# Side-chain swaps in a minibinder against a putative gamma-glutamylcyclotransferase

The target is a putative gamma-glutamylcyclotransferase from Panicoideae.

Target sequence: MNRKPLWLVLFTGHCRFSLRGRVYPAILPVPGHAVNGKVFKGLTDRELHVFDLFEDEEYVKKTVEVSLADTSEKSLVYAYIWANEGDPDLYGEWDYEEWRKVHLKEYLEMTREFMEELGQF

Starting binder: QDGDYDVVVNFPFPDDDDGDFDFDEFILFALDYLKRLLDERDSGESDLSIEEIREIARRLFKLPPQ

Predicted starting complex, target first:
């Protein structure tokens, strides 16, 4: 199996914000705060290019320090940080449980329909 | 030649019970699919533009904007 494992990390010195009009979050530096996250490890150059492509201009790729959730060991990883720090669309804290309850089903339905349009199902 | 990059994702789906759908597996599938689209474009097997591939990627990983 060539799947890349995902690790749980603590992303210190950052917060994950909601974005008006979007269901996906924005991460920005905020001293004294932390959020849980996941890390894809061992991406190839080509796979990183795919991330750069879809994160596009809304985010800036930066090297950040995270702590592995199980060992507390520190690691340097790339993160996509929201490009417009003063964006009026930013608000609150992004809520995974709300996303799961409210948006996941629609996300899956839209994604399945789109994959059928592409001839992938 | 291949890098060895570690990336934090904007969707922090922890390993909890997603019963009927494995989101981590979907993301890995989508990444592999988009990589194939780029390879087919580079080889001339597909006539998709970079812009079209970007739009496909955004629709796979993000719901449409409001």

All structures and binding outcomes here are computed predictions, untested by experiment.

## The opening loops and the two helices

Trial 1 changes the binder's Gly3 to His and Phe61 to Val. The backbone of Gly3 hydrogen-bonds to target Asp45, while Phe61, in the second helix, rests against target Phe54. Once these swaps are made, the binder is predicted to grip more loosely, so the starting sequence remains the working design. His3 only grazes the target, and Val61 still meets Phe54, but binder Arg58 loses its salt bridge to target Glu58. Either swap could be responsible.

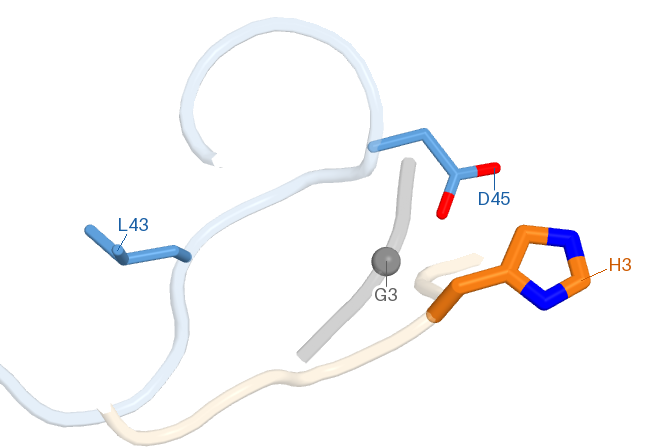
Gly3 to His, with the old side chain gray, the new one orange, and target Leu43 and Asp45 blue. In every panel, a dashed line is a polar contact in that particular model; the text follows the consensus of the predictions, so the two can differ.

Trial 2 swaps Pro12 to Gly and Tyr33 to Asn. Pro12, in a loop, touches target Trp94; Tyr33, in the first helix, touches target Leu118 and Gln120. The computed effect on binding is unfavorable, and the pair is dropped. Gly12 leaves the tryptophan, and Asn33 shifts to target Met115. Both offer less nonpolar surface, and glycine may also slacken the loop.

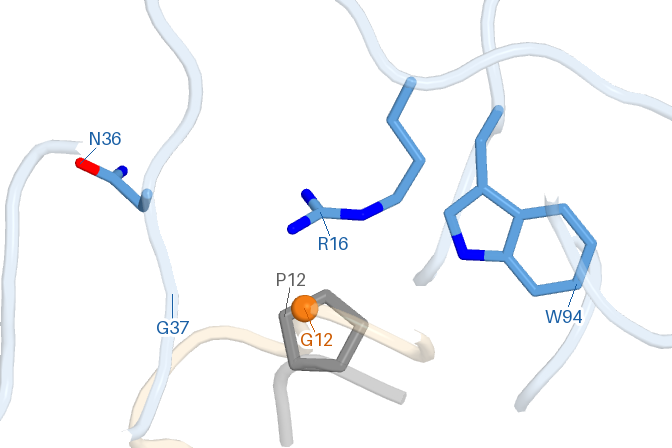
Pro12 to Gly, with target Arg16, Asn36, Gly37 and Trp94.

Trial 3 combines Leu31 to Glu, Ala57 to Glu and Phe61 to Tyr. Leu31, in the first helix, lies against target Val50 and Phe51, and the other two meet target Phe54. Judged against the working design, the set confers greatly diminished predicted binding and is discarded. No reliable bound arrangement emerges, so the new contacts are unknown. Pressing two carboxylates against a hydrophobic surface is a plausible cause.

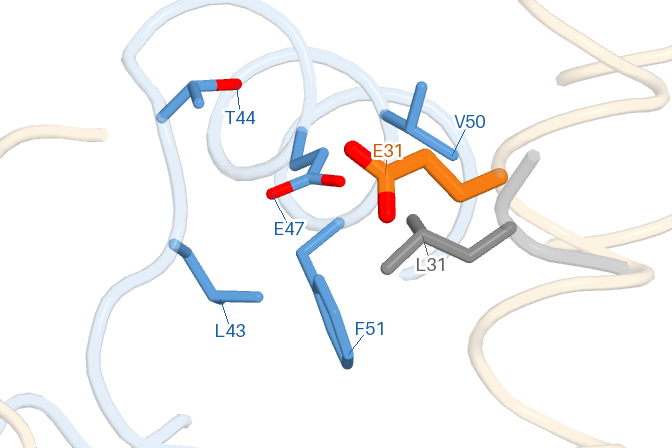
Leu31 to Glu, laid onto the earlier design's pose near target Glu47, Val50 and Phe51.

Trial 4 makes three helix swaps: Leu38 to Tyr, Ile56 to Val and Phe61 to Gln. On the target, Leu38 touches Arg46, Ile56 touches Phe114 and Leu118, and Phe61 touches Phe54. In the model, the combination seems strongly unfavorable to binding, and it is not kept. Tyr38 gains a hydrogen bond to target His49, but Val56 loses Leu118, and although Gln61 still reaches Phe54, binder Ala57 and Arg58 no longer do. Thinner hydrophobic packing may outweigh the new bond.

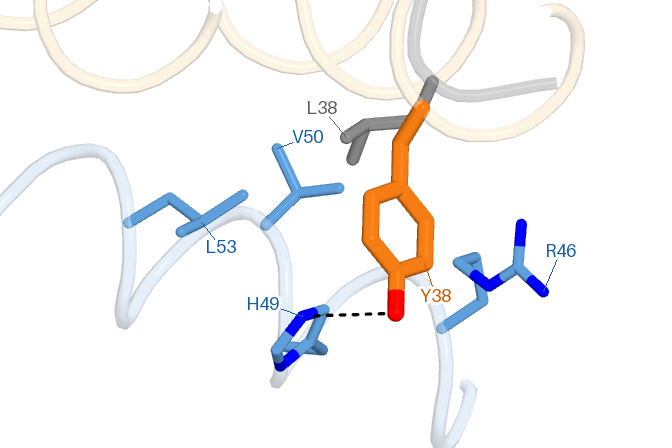
Leu38 to Tyr, with target Arg46, His49, Val50 and Leu53.

## Charged contacts and the paired strand

Trial 5 changes Asn10 to Asp, Asp24 to Glu and Lys35 to Glu. Loop residue Asn10 hydrogen-bonds to target Glu55 and touches target Tyr59. In the first helix, Asp24 brushes target Leu6, and Lys35 forms a salt bridge with target Glu47. The swaps appear to help predicted binding, and all three enter the working design.

Asp10 now pairs with target Arg16, while the longer Glu24 reaches target Arg3 and the backbone of Leu6. These salt bridges probably outweigh the cost of setting Glu35 beside the like-charged Glu47, though no swap is tested alone.

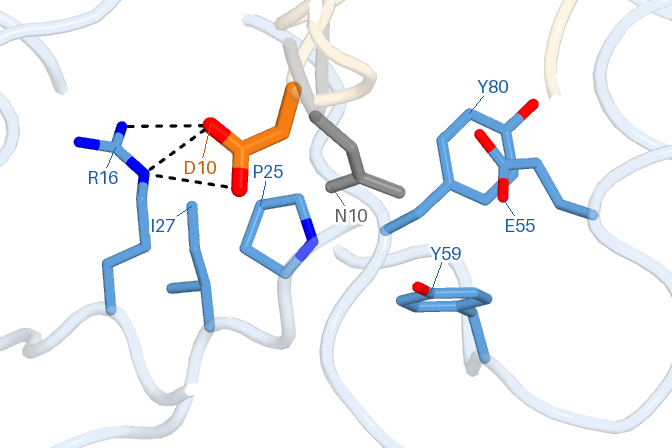
Asn10 to Asp, with target Arg16, Ile27, Glu55 and Tyr59.

Trial 6 swaps Arg58 to Lys, Lys62 to Pro and Gln66 to Met. From the second helix, Arg58 and Lys62 both contact target Tyr24 and Phe54, and form salt bridges with target Glu58 and Glu55, respectively. Terminal Gln66 hydrogen-bonds to target Glu106. With these swaps made, the binder is expected to hold far more loosely, so they are dropped. Both salt bridges vanish, Pro62 moves to target Tyr107, and Met66 finds no lasting partner. Lysine probably cannot reproduce arginine's spread of hydrogen bonds, and proline may distort the helix end.

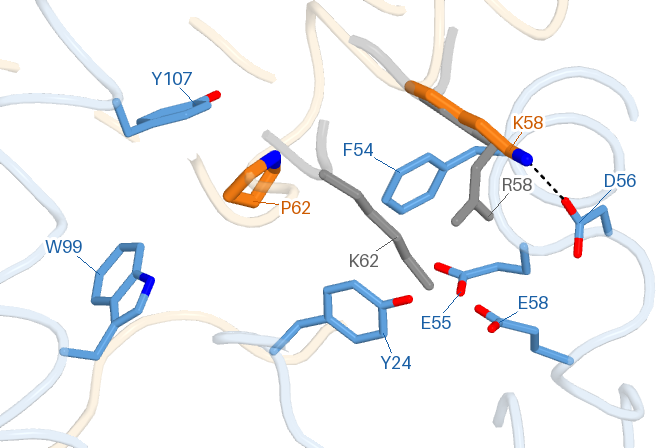
Lys62 to Pro and Arg58 to Lys, with target Tyr24, Phe54, Glu55, Glu58 and Tyr107.

Trial 7 changes Asp6 to Gln and Asp22 to Glu. Asp6, in the binder's strand, pairs with target Lys41 and bonds to the backbones of target Gly42 and Tyr78; loop residue Asp22 pairs with target Arg3. The predicted effect is unfavorable, and both aspartates stay. Gln6 makes only glancing contact, Glu22 makes none that persists, and binder Asp10 loses its bridge to target Arg16. The missing charge pairs likely explain the decline.

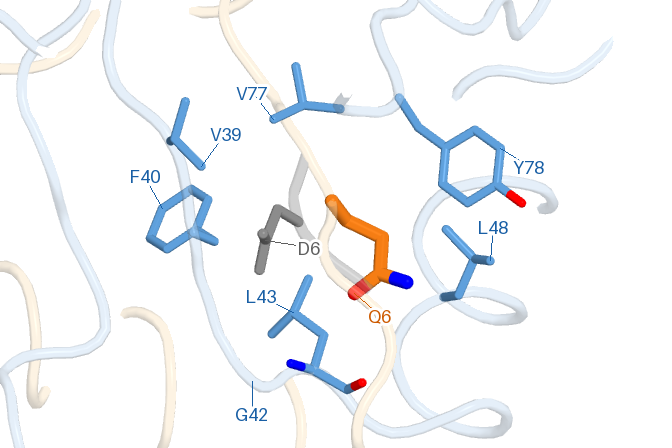
Asp6 to Gln, with target Val39, Phe40, Gly42 and Tyr78.

Trial 8 pairs Val8 to Pro with Gln66 to Val. Strand residue Val8 shares a backbone hydrogen bond with target Tyr78 and touches target Ala79, while Gln66 bonds to target Glu106. Compared with the working design, the pair gives sharply diminished computed binding and is set aside. The variant cannot be placed on the target with confidence. Proline lacks a backbone amide hydrogen, so disrupted strand pairing is a reasonable suspicion.

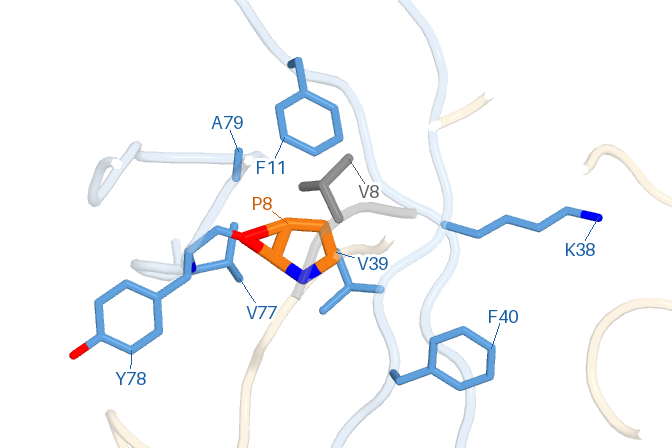
Val8 to Pro, with target Val77, Tyr78 and Ala79.

## The first helix and the tail

Trial 9 swaps Leu28 to Gln and Leu31 to Trp. Leu28 touches target Arg3, Lys4 and Phe40, and Leu31 sits against target Glu47, Val50 and Phe51. Placed in the working design, the pair seems highly unfavorable to predicted binding and is not retained. Gln28 bonds to the backbone of Arg3, while Trp31 reaches target Phe40 and Leu43 but leaves Val50. The bulky indole may shift the helix, since binder Phe23 also loses target Tyr107.

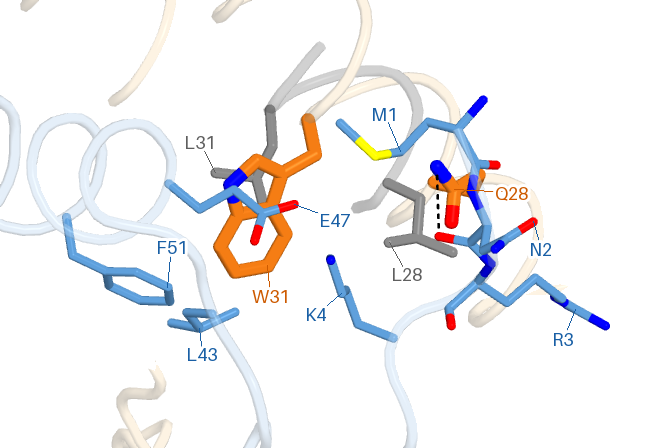
Leu31 to Trp and Leu28 to Gln, with target Met1, Arg3, Leu43, Glu47 and Phe51.

Trial 10 combines Phe23 to Tyr, Leu31 to Glu and Arg58 to Lys. On the target, Phe23 touches Tyr107, Leu31 covers Val50 and Phe51, and Arg58 links Tyr24, Phe54 and Glu58. These swaps appear to hurt modelled binding badly, leaving the working design unchanged. Tyr23 adds a hydrogen bond to Tyr107, but Glu31 loses Phe51, and Lys58 trades arginine's network for a salt bridge to target Asp56. Glu31 and Lys58 each featured in an earlier large loss, which casts suspicion on both without separating them.

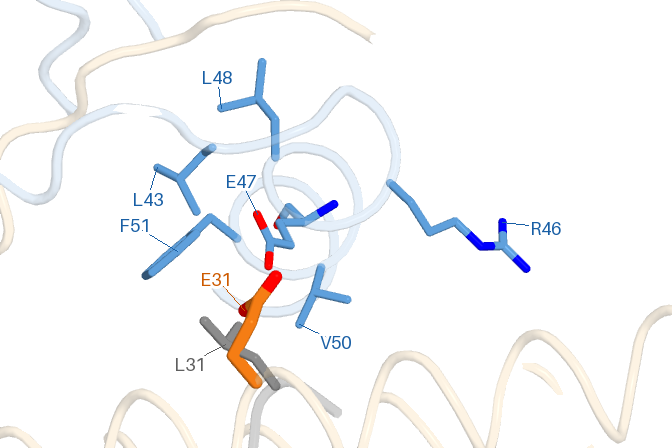
Leu31 to Glu, with target Leu43, Glu47, Val50 and Phe51.

Trial 11 changes Leu34 to Ile and Gln66 to Lys. Leu34, in the first helix, rests on target Val50, and Gln66 hydrogen-bonds to target Glu106. Once both are swapped, the binder is predicted to grip more tightly, and it becomes the working design. Ile34 keeps Val50, Lys66 only skims Glu106, and binder Arg54 gains a hydrogen bond to the backbone of target Leu53. Loose attraction between lysine and glutamate may contribute, but the contacts do not clearly explain the gain.

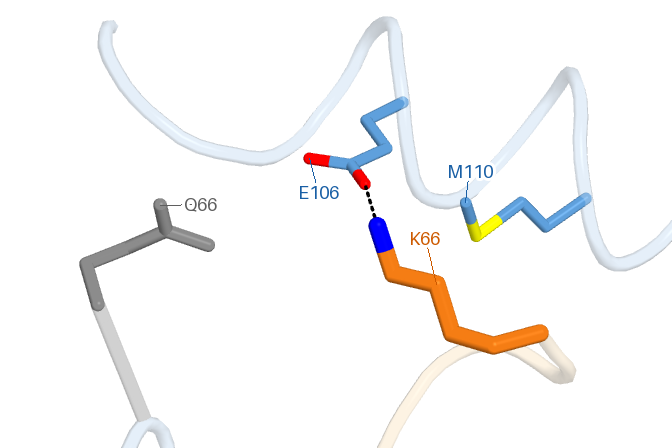
Gln66 to Lys near target Glu106 and Met110, with the old binder laid onto the new pose.

Trial 12 swaps Leu28 to Asn, Phe29 to Ala and Pro64 to Glu. Leu28 touches target Lys4 and Phe40; Phe29 spans target Phe114, Met115, Leu118 and Gln120; and Pro64, in the tail, meets target Met110. The computed effect on binding is favorable, and all three are carried forward.

Asn28 hydrogen-bonds to the backbone of target Asn2, Glu64 bonds to target Tyr24, and Ala29 retains only Met115. Binder Phe21 also settles against target Tyr107 and Leu108. The new bonds and repacking may more than repay the lost ring, whose broad contacts prove dispensable in this combination.

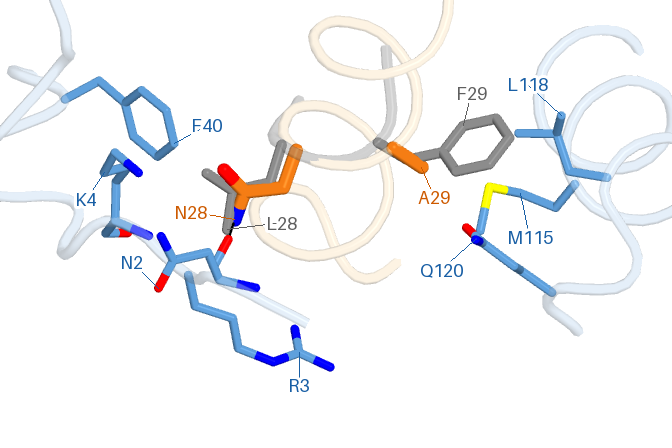
Phe29 to Ala and Leu28 to Asn, with target Asn2, Arg3, Phe40, Met115 and Leu118.

## The strand and the long loop

Trial 13 changes Val7 to Ile and Phe13 to Val. Val7 pairs its backbone with target Phe40 and nestles among target Leu43, Phe51 and Tyr80. Phe13, in the loop after the strand, touches target Leu6, Lys38 and Tyr107, and its backbone bonds to target Tyr96. Relative to the working design, the pair confers diminished predicted binding and is dropped. Ile7 keeps the same partners, but Val13 has only a backbone bond to Lys38, and binder Asp10 loses target Arg16. The loop therefore seems the likelier source of the loss.

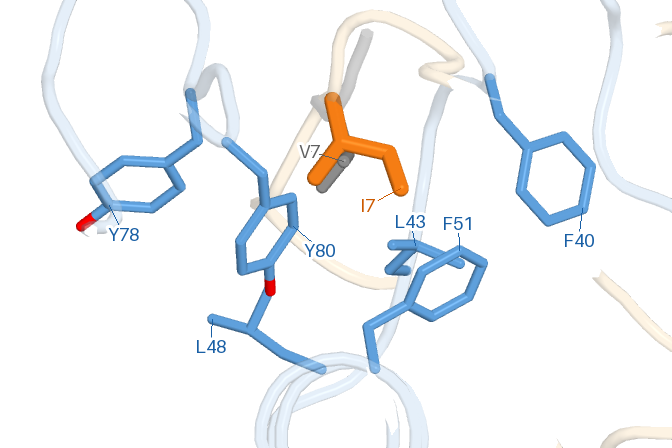
Val7 to Ile, with target Phe40, Leu43, Phe51 and Tyr80.

Trial 14 combines Phe13 to Val, Phe23 to Tyr and Glu25 to Asp. Phe13 spans target Leu6, Lys38 and Tyr107, while in the first helix Phe23 now touches target Leu6 and Glu25 touches target Met115. The set seems unfavorable to modelled binding and is not adopted. Val13 retains only Lys38, Tyr23 stays on Leu6, and Asp25 turns to target Arg3. Valine probably cannot fill the space the phenyl ring occupies.

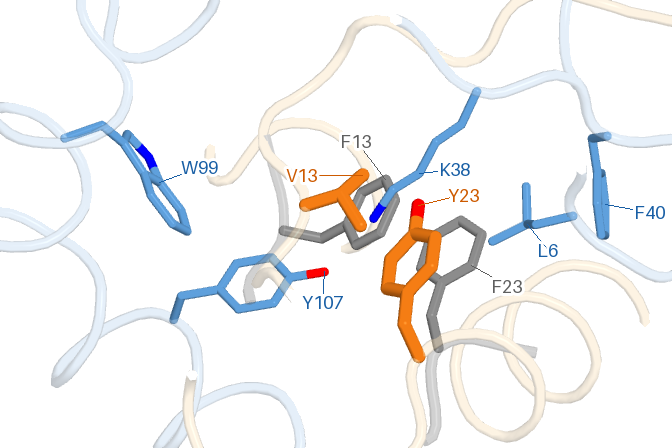
Phe13 to Val and Phe23 to Tyr, with target Leu6, Lys38 and Tyr107.

Trial 15 swaps Val7 to Thr and Glu64 to Lys. Val7 lies among target Leu43, Phe51 and Tyr80, and Glu64 hydrogen-bonds to target Tyr24. The pair appears to hurt predicted binding, so the working design stands. Thr7 keeps the backbone pairing but exchanges Phe51 for target Tyr78. Lys64 still bonds to Tyr24, though binder Leu63 loses target Met110. A hydroxyl may suit the nonpolar pocket poorly, but the tail's charge reversal could also matter.

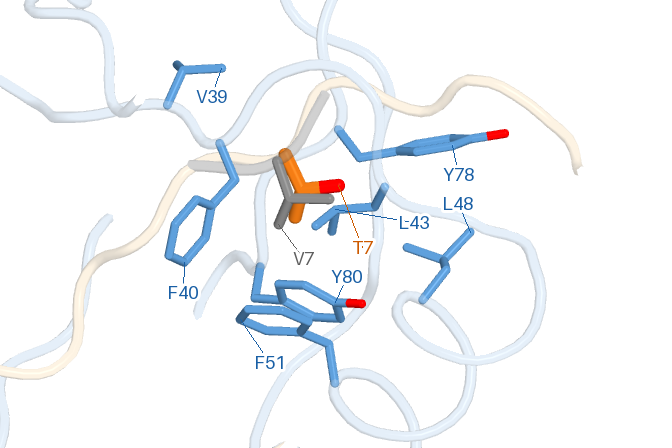
Val7 to Thr, with target Leu43, Phe51, Tyr78 and Tyr80.

Trial 16 changes Pro12 to Met, Phe13 to Tyr and Ile34 to Met. On the target, Pro12 meets Tyr24, Trp94 and Trp99, Phe13 meets Leu6, Lys38 and Tyr107, and Ile34 meets Val50. After these swaps, the binder is expected to grip more loosely, and none is kept. Met12 gains target Val23 and Tyr107 but leaves Trp94, Tyr13 retains only Lys38, and Met34 stays on Val50. The loop's fit may depend on proline's rigidity and on a ring without a hydroxyl.

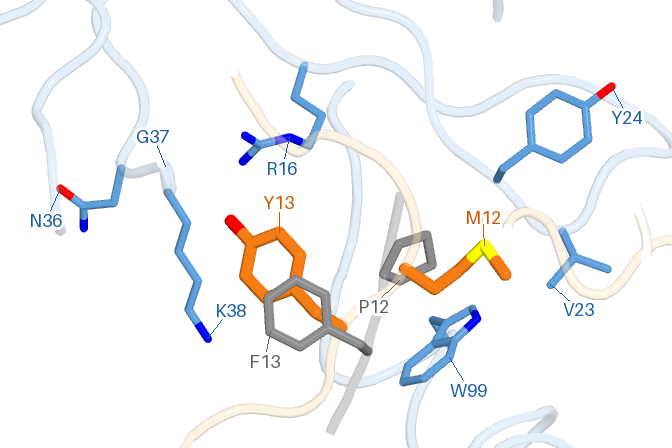
Pro12 to Met and Phe13 to Tyr, with target Val23, Tyr24, Lys38 and Trp99.

Trial 17 swaps Phe13 to Ile, Ile27 to Val and Tyr33 to Val. Phe13 bridges target Leu6, Lys38 and Tyr107, while helix residues Ile27 and Tyr33 touch target Phe40 and Phe114, respectively. The predicted effect is strongly unfavorable, and the set is discarded. Ile13 keeps only Tyr107, Val27 stays on Phe40, and Val33 moves to target Met115, Leu118 and Gln120. Binder Phe21 also loses target Tyr107 and Thr111, suggesting that shrinking three side chains together disturbs the wider packing.

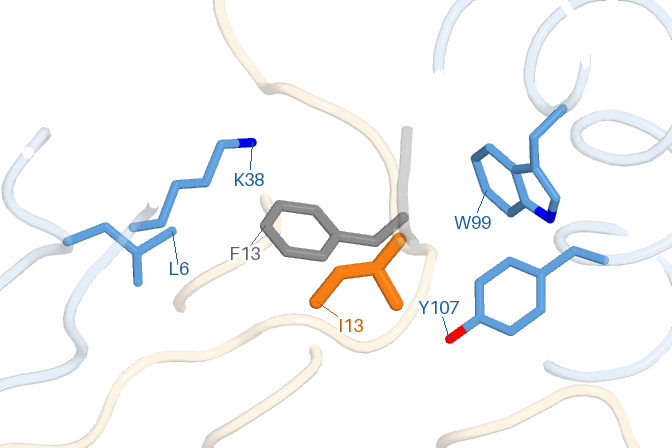
Phe13 to Ile, with target Leu6, Lys38, Trp99 and Tyr107.

## The interface as a whole

The best design is the one from trial 12, with predicted binding far better than the start and a confidently modelled interface. It carries Asn10 to Asp, Asp24 to Glu, Leu28 to Asn, Phe29 to Ala, Leu34 to Ile, Lys35 to Glu, Pro64 to Glu and Gln66 to Lys.

Final binder: QDGDYDVVVDFPFPDDDDGDFDFEEFINAALDYIERLLDERDSGESDLSIEEIREIARRLFKLEPK

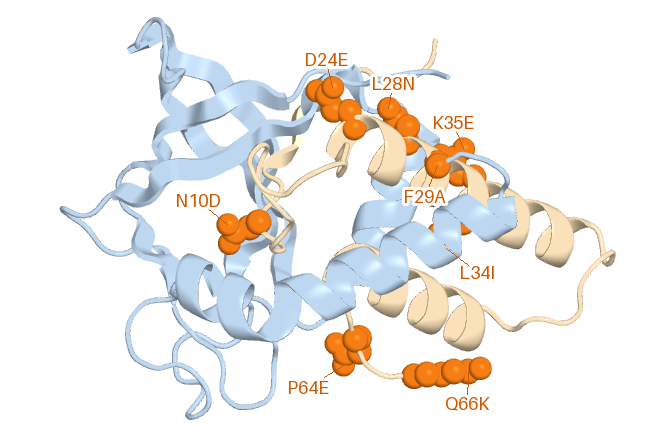
The final complex, with the target pale blue, the binder pale orange and side chains that differ from the start as orange spheres.

Because every trial combines swaps, preferences at single positions are inferences. The predictions favor a binder strand that pairs with the target backbone at Phe40 and Tyr78, with small, nonpolar Val7 beside target Leu43 and Phe51. In the binder's loop they favor rigid Pro12 against the target's tryptophans and aromatic Phe13 between target Leu6, Lys38 and Tyr107. In its helices they favor aliphatic Leu31 and Ile34 over target Val50, and Ala57 and Phe61 against target Phe54.

Around this hydrophobic core, the predictions favor complementary charges: binder Asp6, Asp10 and Asp22 facing target Lys41, Arg16 and Arg3, and binder Arg58 and Lys62 facing target Glu58 and Glu55. Binder positions 28 and 64 accept polar, hydrogen-bonding side chains, and position 29 can be small. The predictions disfavor binders with proline in the strand or at position 62, charge or great bulk at position 31, lysine in place of Arg58, or any of the replacements tried for Phe13 and Phe61.